The target is lactoylglutathione lyase from the Terrabacteria group: MPHIDHAAIWVADLDDARDFYSHWFNGHANGLYENPRTGLRTHILQFTDGPWEERRTRLELMSRPDITALAERTGLGWAHVSFCLPGREDVDRLTADMAEAGVRIIDGPRETGDGYYEAAILDPEGNRIELLAADYSDDVALRPSH

The starting design is a 78-residue minibinder: MSDEVDVRVRILSLEGKTDVDLKAPRSYSNKELHELGAREALRFAERNGIDLDRIVVQVKVDGRPLPWAGQALDALRR

The two are predicted to dock like this:
Amino acid sequence: MPHIDHAAIWVADLDDARDFYSHWFNGHANGLYENPRTGLRTHILQFTDGPWEERRTRLELMSRPDITALAERTGLGWAHVSFCLPGREDVDRLTADMAEAGVRIIDGPRETGDGYYEAAILDPEGNRIELLAADYSDDVALRPSH
Amino acid sequence: MSDEVDVRVRILSLEGKTDVDLKAPRSYSNKELHELGAREALRFAERNGIDLDRIVVQVKVDGRPLPWAGQALDALRR
């Protein structure tokens, strides 16, 4: 069965982005990859303490000297990456800690019209990240169970 | 003996990345350094006719990123 292996984002400051996702989401970065011909630099982050062999969804951070402009924040195309947290209390706590630390909170935490509990924040470069509660709602019967 | 720090204000916009390198007193707090970054971003936006809502600012002090504390640019947007 196909699954999403990872999402990737271009960043201007690879080290800062790596540190942000490691700090707030318990990300574990691999070693730095550099392509000296193009200047491409990457890290891939796993968000569990488990071994890489378990093939959990990852985030790839990429920088290259010629990639310097922000994307248009509103438009057709990819919109955000979502991190799933165990429950509502975890979404509330992380959002509050992020706000106290100066991370920009742009929506929520709140219940959505389609039955989820979520918040939205911006990473250091203005990329939209959603925080979603996993243990949510009357819709649990519609999701796969054990 | 330097009583100054090196500050890099990185301004990201739809047009690209601009770095502004400054000196600031070592006595500046993180809040003051973030406010310095926000003022540089505002100057950049005004000079280039760019909407402040389409700018991201990052601040490094002596090569180290400041904590992600500070909403100084948000205050300027209001």

The site has three parts. A target loop from Thr68 to Glu72 makes backbone hydrogen bonds with the binder's first two strands. Target Asp13, Asp16 and Glu125 form an acidic patch. Target Phe20, His23, Trp24 and Val103 offer a largely hydrophobic surface to binder Trp68, with target Arg104 nearby.

All structures and outcomes here are computed predictions, not measurements. Each step mutates the binder and compares it with the reference, the best design so far.

Is Leu14→Met with Ala69→Pro positive, negative or null for affinity?

Result: Null, by prediction, so the starting design stays. In a binder loop, Leu14 rests against target Leu70 and Ala71, whereas methionine lies against target Glu72. Binder Ala69, in another loop, only grazes target Gly102, and proline finds no lasting contact. Binder Asp74 also stops packing against target Arg104.

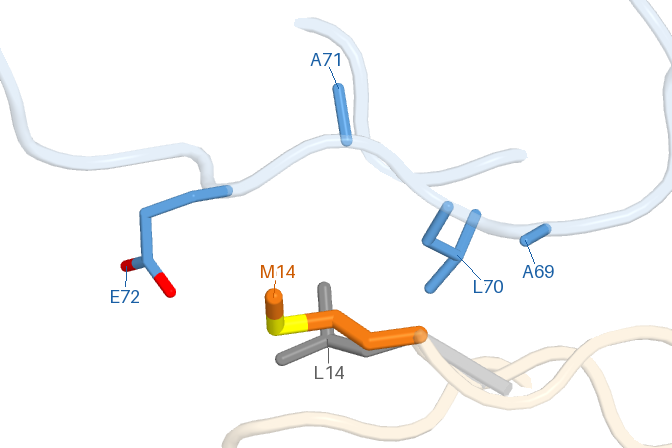
Leu14→Met near target Leu70, Ala71 and Glu72, with the old side chain gray, the new one orange and target residues blue. Only one of the repeated predictions is pictured each time, with dashes for its possible hydrogen bonds; some don't hold up in repeat predictions, and the text doesn't count them.

Is the Val56→Arg variant worth synthesizing for tighter binding?

Result: No, it is predicted to bind far worse and is dropped. Val56, on the binder's third strand, sits against target Leu70 and Glu125. With arginine, the binder cannot be placed reliably. A long, charged side chain probably does not fit, even beside a glutamate.

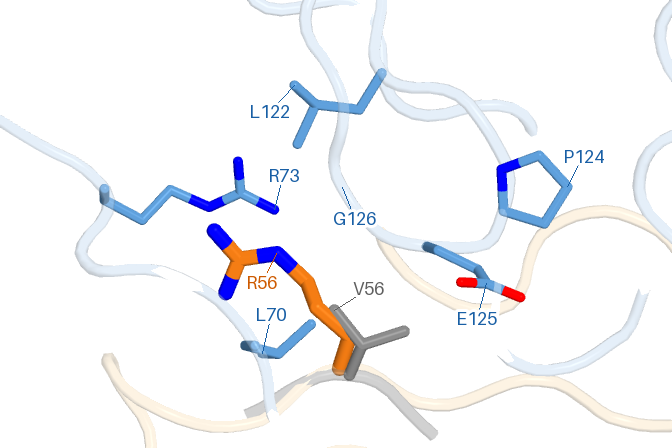
Val56→Arg with target Leu70, Pro124 and Glu125.

True or false: Gly16→Ser with Asp74→Glu changes binding very little.

Result: False; predicted binding deteriorates sharply, and neither is kept. Gly16, on the binder's second strand, brushes target Thr68 and Ala69, while Asp74, on its second helix, forms a salt bridge with target Arg104. The variant has no dependable pose, and either mutation could be responsible.

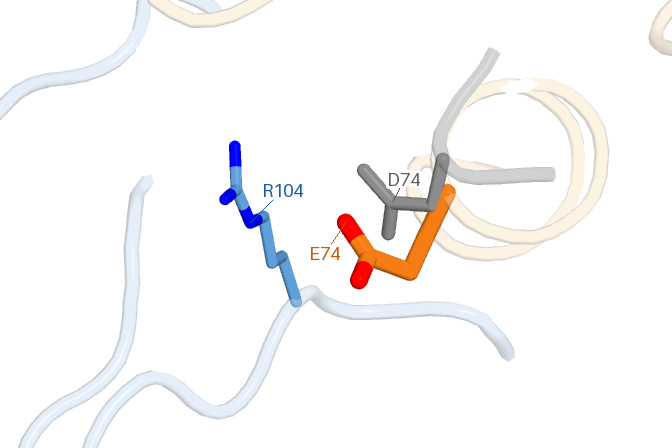
Asp74→Glu beside target Arg104.

Does Ser13→Phe leave affinity intact?

Result: No, predicted affinity drops, so serine stays. Ser13, on the binder's first strand, shares a backbone hydrogen bond with target Leu70. Phenylalanine could make that bond in principle, but the binding mode becomes uncertain, suggesting that its bulk disturbs the pairing.

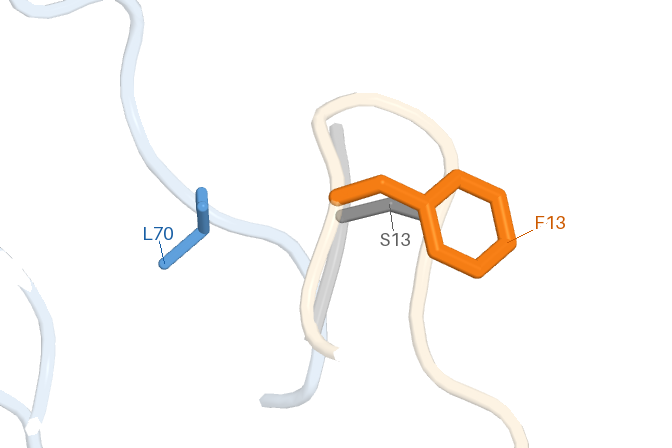
Ser13→Phe beside target Leu70.

True or false: the Gln58→Met variant would outperform the reference.

Result: True, it is predicted to bind better and becomes the reference. On the binder's third strand, Gln58 only skims target Asp13, Asp16, Pro124 and Glu125. Methionine settles against target Glu125, perhaps because a flexible, nonpolar chain suits the carbon portion of that glutamate.

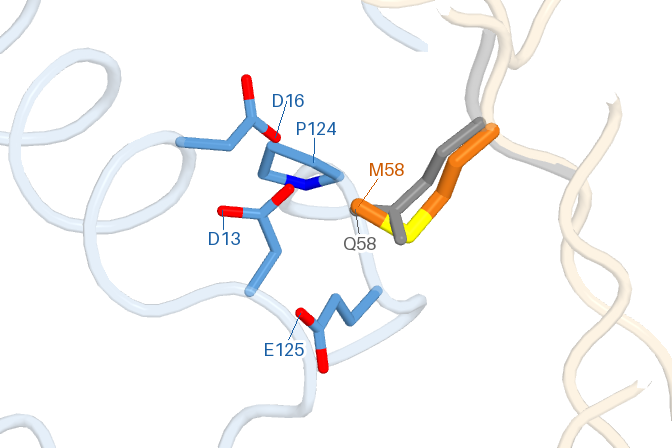
Gln58→Met among target Asp13, Asp16, Pro124 and Glu125.

Is binding gained or reduced with Arg54→Asn and Lys60→His together?

Result: Gained, in the prediction, and both are carried forward. Binder loop residue 54 gives up its salt bridge with target Glu72 and now just grazes target Leu70. On the third strand, binder residue 60 trades a salt bridge with target Asp13 for a hydrogen bond. This step alone cannot assign the credit.

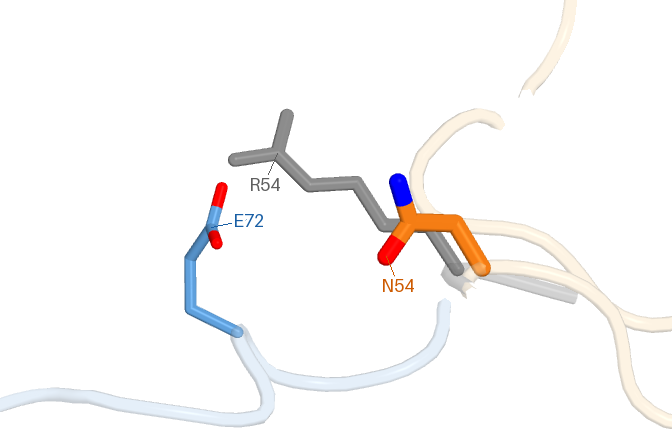
Arg54→Asn beside target Glu72.

How does Asn54→Arg rate for affinity: positive, negative or null?

Result: Positive, as computed, giving a new reference. Arginine replaces a glancing contact with target Leu70 by the original salt bridge to target Glu72, a plausible source of the gain. The design now differs from the Gln58→Met variant only by binder His60, so the histidine appears to account for the previous improvement.

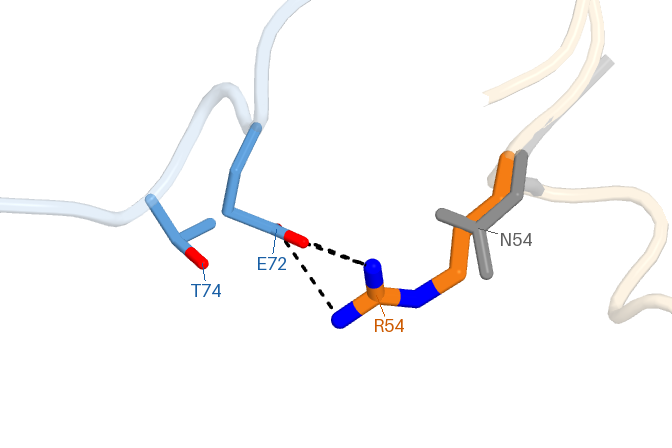
Asn54→Arg with target Glu72 and Thr74.

If the goal is tighter binding, is Glu15→Arg worth making?

Result: No, it is expected to bind worse and is set aside. Either side chain in this binder loop hardly reaches target Ala69. Elsewhere, binder Leu14 and Asp74 gain packing with target Ala71 and Arg104 respectively, while binder Trp68 loses target Ala101. These shifts do not clearly explain the decline.

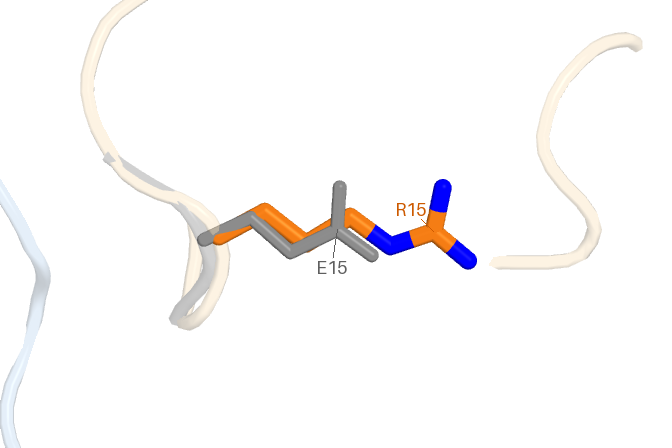
Glu15→Arg, with no target residue close enough to be drawn.

True or false: compared with the reference, Trp68→Ala makes little difference to binding.

Result: False; modelled binding deteriorates greatly, and tryptophan stays. From a binder loop, Trp68 nestles against target Phe20, His23, Trp24, Ala101, Val103 and Pro124. Alanine merely brushes target Ala101 and Gly102, and binder Gln71 loses its hydrogen bond and packing with target Val103. The large ring seems both to cover the hydrophobic surface and to position its own loop.

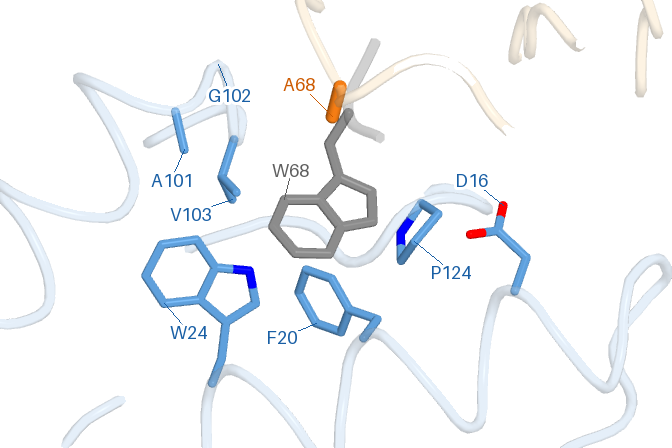
Trp68→Ala with target Phe20, Trp24, Ala101, Val103 and Pro124.

Does affinity survive Leu14→Pro unchanged?

Result: Yes, predicted affinity is about the same, and the reference keeps leucine. Binder Leu14 leans on target Leu70, while proline makes only faint contact with target Ala69, Leu70 and Glu72. Packing from this loop position appears to contribute little, consistent with the earlier methionine variant.

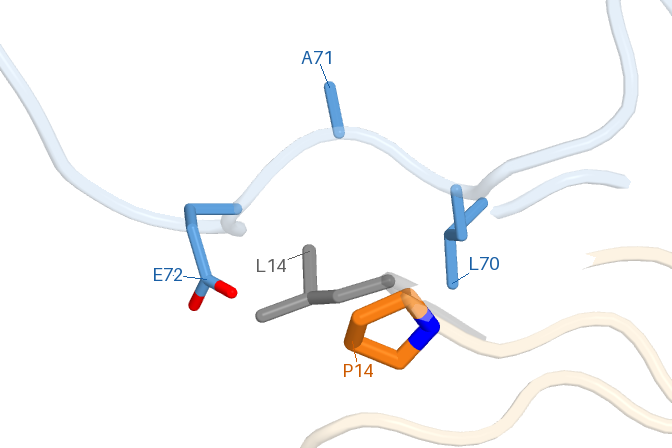
Leu14→Pro near target Leu70, Ala71 and Glu72.

True or false: Gly70→Ser would beat the reference at binding the target.

Result: False, it is predicted to underperform, so glycine stays. Serine keeps this binder loop's backbone hydrogen bond with target Gly102 and adds a bond to the backbone of target Arg104. Binder Asp74 gains packing against that arginine, but binder Trp68 loses target Ala101. Glycine may allow a loop shape that matters more than the added bond.

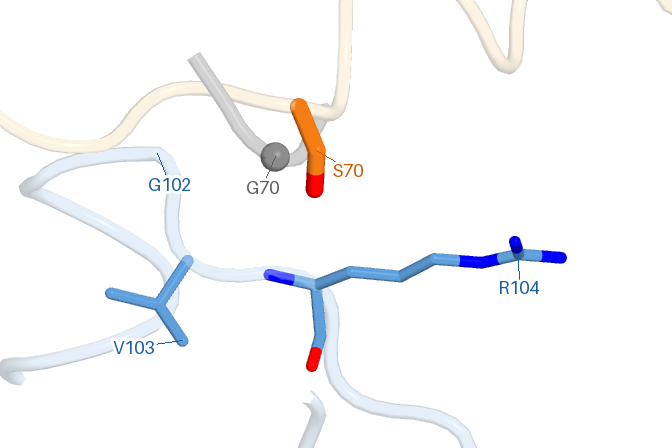
Gly70→Ser with target Gly102, Val103 and Arg104.

Is binding gained or reduced with Arg77→Tyr?

Result: Reduced, by prediction, and the mutation is discarded. Arg77, on the binder's second helix, sits close to target Arg104, so replacing it removes a possible repulsion. Yet tyrosine finds no stable partner, binder Trp68 loses target Ala101, and binder Gln71 stops packing against target Val103. Those losses may outweigh any electrostatic relief.

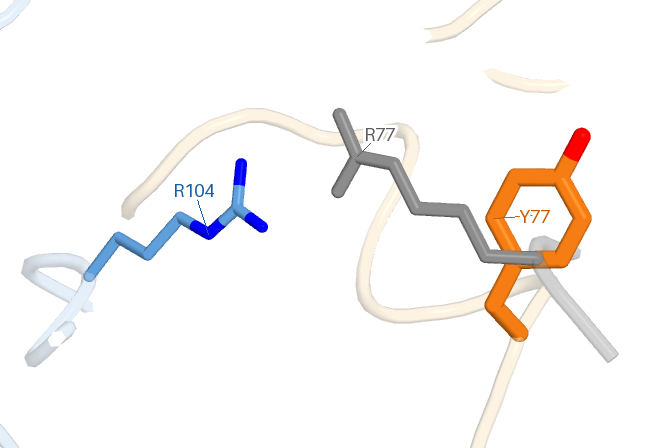
Arg77→Tyr beside target Arg104.

Would you rate Lys17→Phe positive, negative or null for affinity?

Result: Negative, as modelled, so lysine remains. On the binder's second strand, Lys17 both lies against target Thr68 and pairs with its backbone. Phenylalanine keeps only the packing. Binder Arg10 also loses a salt bridge with target Asp13, and binder Trp68 loses target Ala101, though binder Asp74 gains packing with target Arg104. The missing polar bonds are a likely cause.

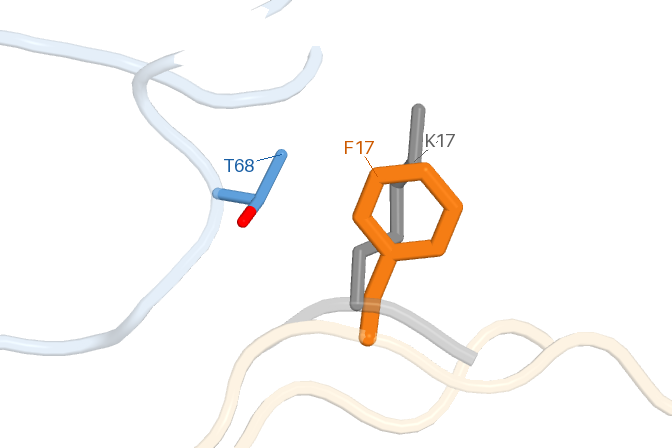
Lys17→Phe beside target Thr68.

Is Gln71→Phe worth synthesizing in pursuit of a tighter binder?

Result: No, predicted binding is worse, and glutamine stays. Binder Gln71 reaches from its loop to hydrogen-bond with the backbones of target Ala99, Gly102 and Val103, also packing against the latter two. Phenylalanine holds no steady contact, and binder Trp68 loses target Ala101. Exposed backbone probably needs a polar partner, and a phenyl ring cannot replace an amide's hydrogen bonds.

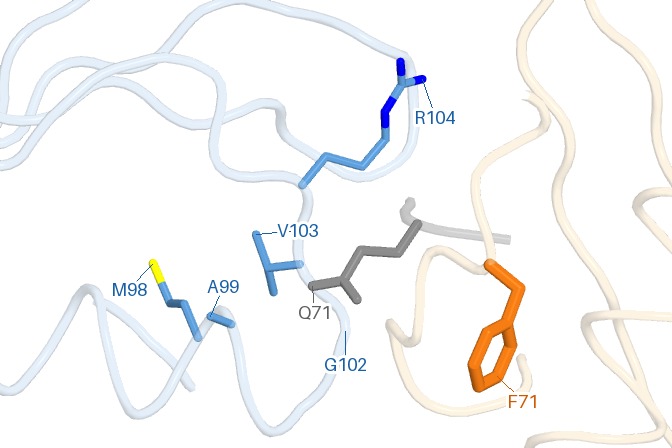
Gln71→Phe with target Ala99, Gly102 and Val103.

True or false: Pro65→Tyr changes binding very little.

Result: False; predicted binding improves, and this becomes the reference. Both residues press against target Asp16 from a binder loop. With tyrosine, binder His60 gains a hydrogen bond to that aspartate and binder Leu14 packs against target Ala71, while binder Asp74 loses its salt bridge with target Arg104. The benefit may come from the interface resettling once the rigid proline is gone.

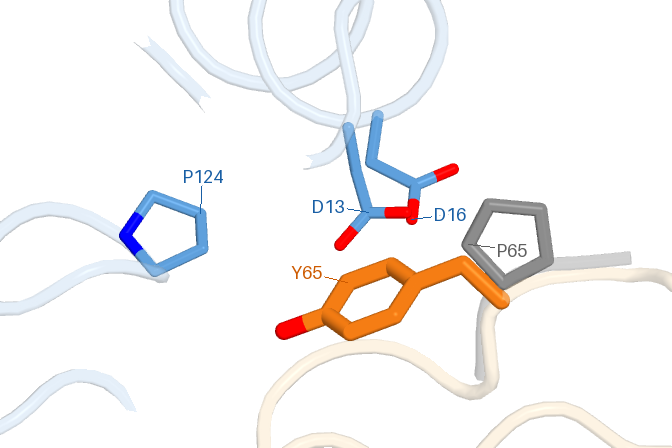
Pro65→Tyr with target Asp13, Asp16 and Pro124.

Does Ser13→Trp leave the binder's affinity intact?

Result: No, predicted affinity drops steeply, and serine is retained. Binder Ser13 pairs with the backbone of target Leu70, but the tryptophan variant yields no trustworthy placement. Together with phenylalanine, this suggests that the strand has little room for a large ring here.

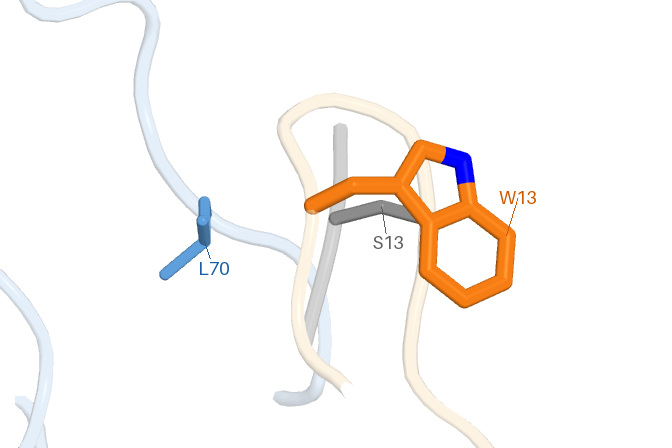
Ser13→Trp, laid onto the earlier design's pose, beside target Leu70.

The best design carries Gln58→Met, Lys60→His and Pro65→Tyr. Its interface is modelled with confidence, and it is predicted to bind far better than the start.

Its sequence is: MSDEVDVRVRILSLEGKTDVDLKAPRSYSNKELHELGAREALRFAERNGIDLDRIVVMVHVDGRYLPWAGQALDALRR

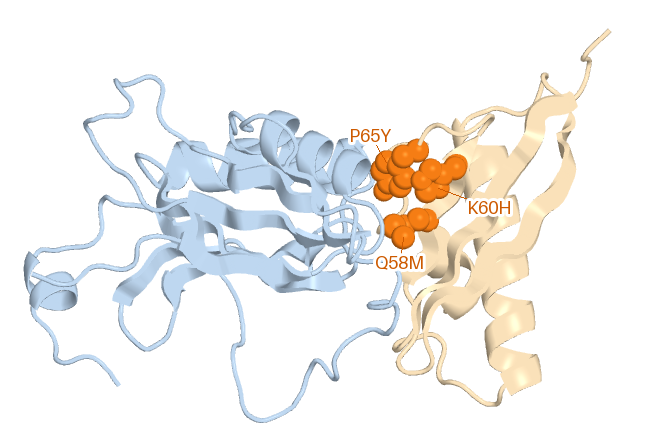
The whole final complex, with the target pale blue, the binder pale orange and side chains that differ from the start as orange spheres.

Against this target, the predictions favor a large aromatic anchor, binder Trp68, on the surface around target Phe20, Trp24 and Val103. In the same binder loop, they favor glycine at 70 and a hydrogen-bonding glutamine at 71 to meet the target's backbone. Facing the acidic patch, they prefer binder Met58, His60 and Tyr65, side chains that offer packing or hydrogen bonds without needing a positive charge. Along the target loop from Thr68 to Glu72, they favor backbone pairing through binder Ser13 and Lys17, a compact binder Val56 against target Leu70, and a salt bridge from binder Arg54 to target Glu72. Binder position 14 appears tolerant.

In the binder, the predictions argue against aromatic rings at 13, 17, 71 and 77, arginine at 15 or 56, serine at 16 combined with glutamate at 74, and trimming the anchor to alanine. They also favor judging the interface as a whole, since an added hydrogen bond at 70 and a removed like charge at 77 each come with weaker predicted binding.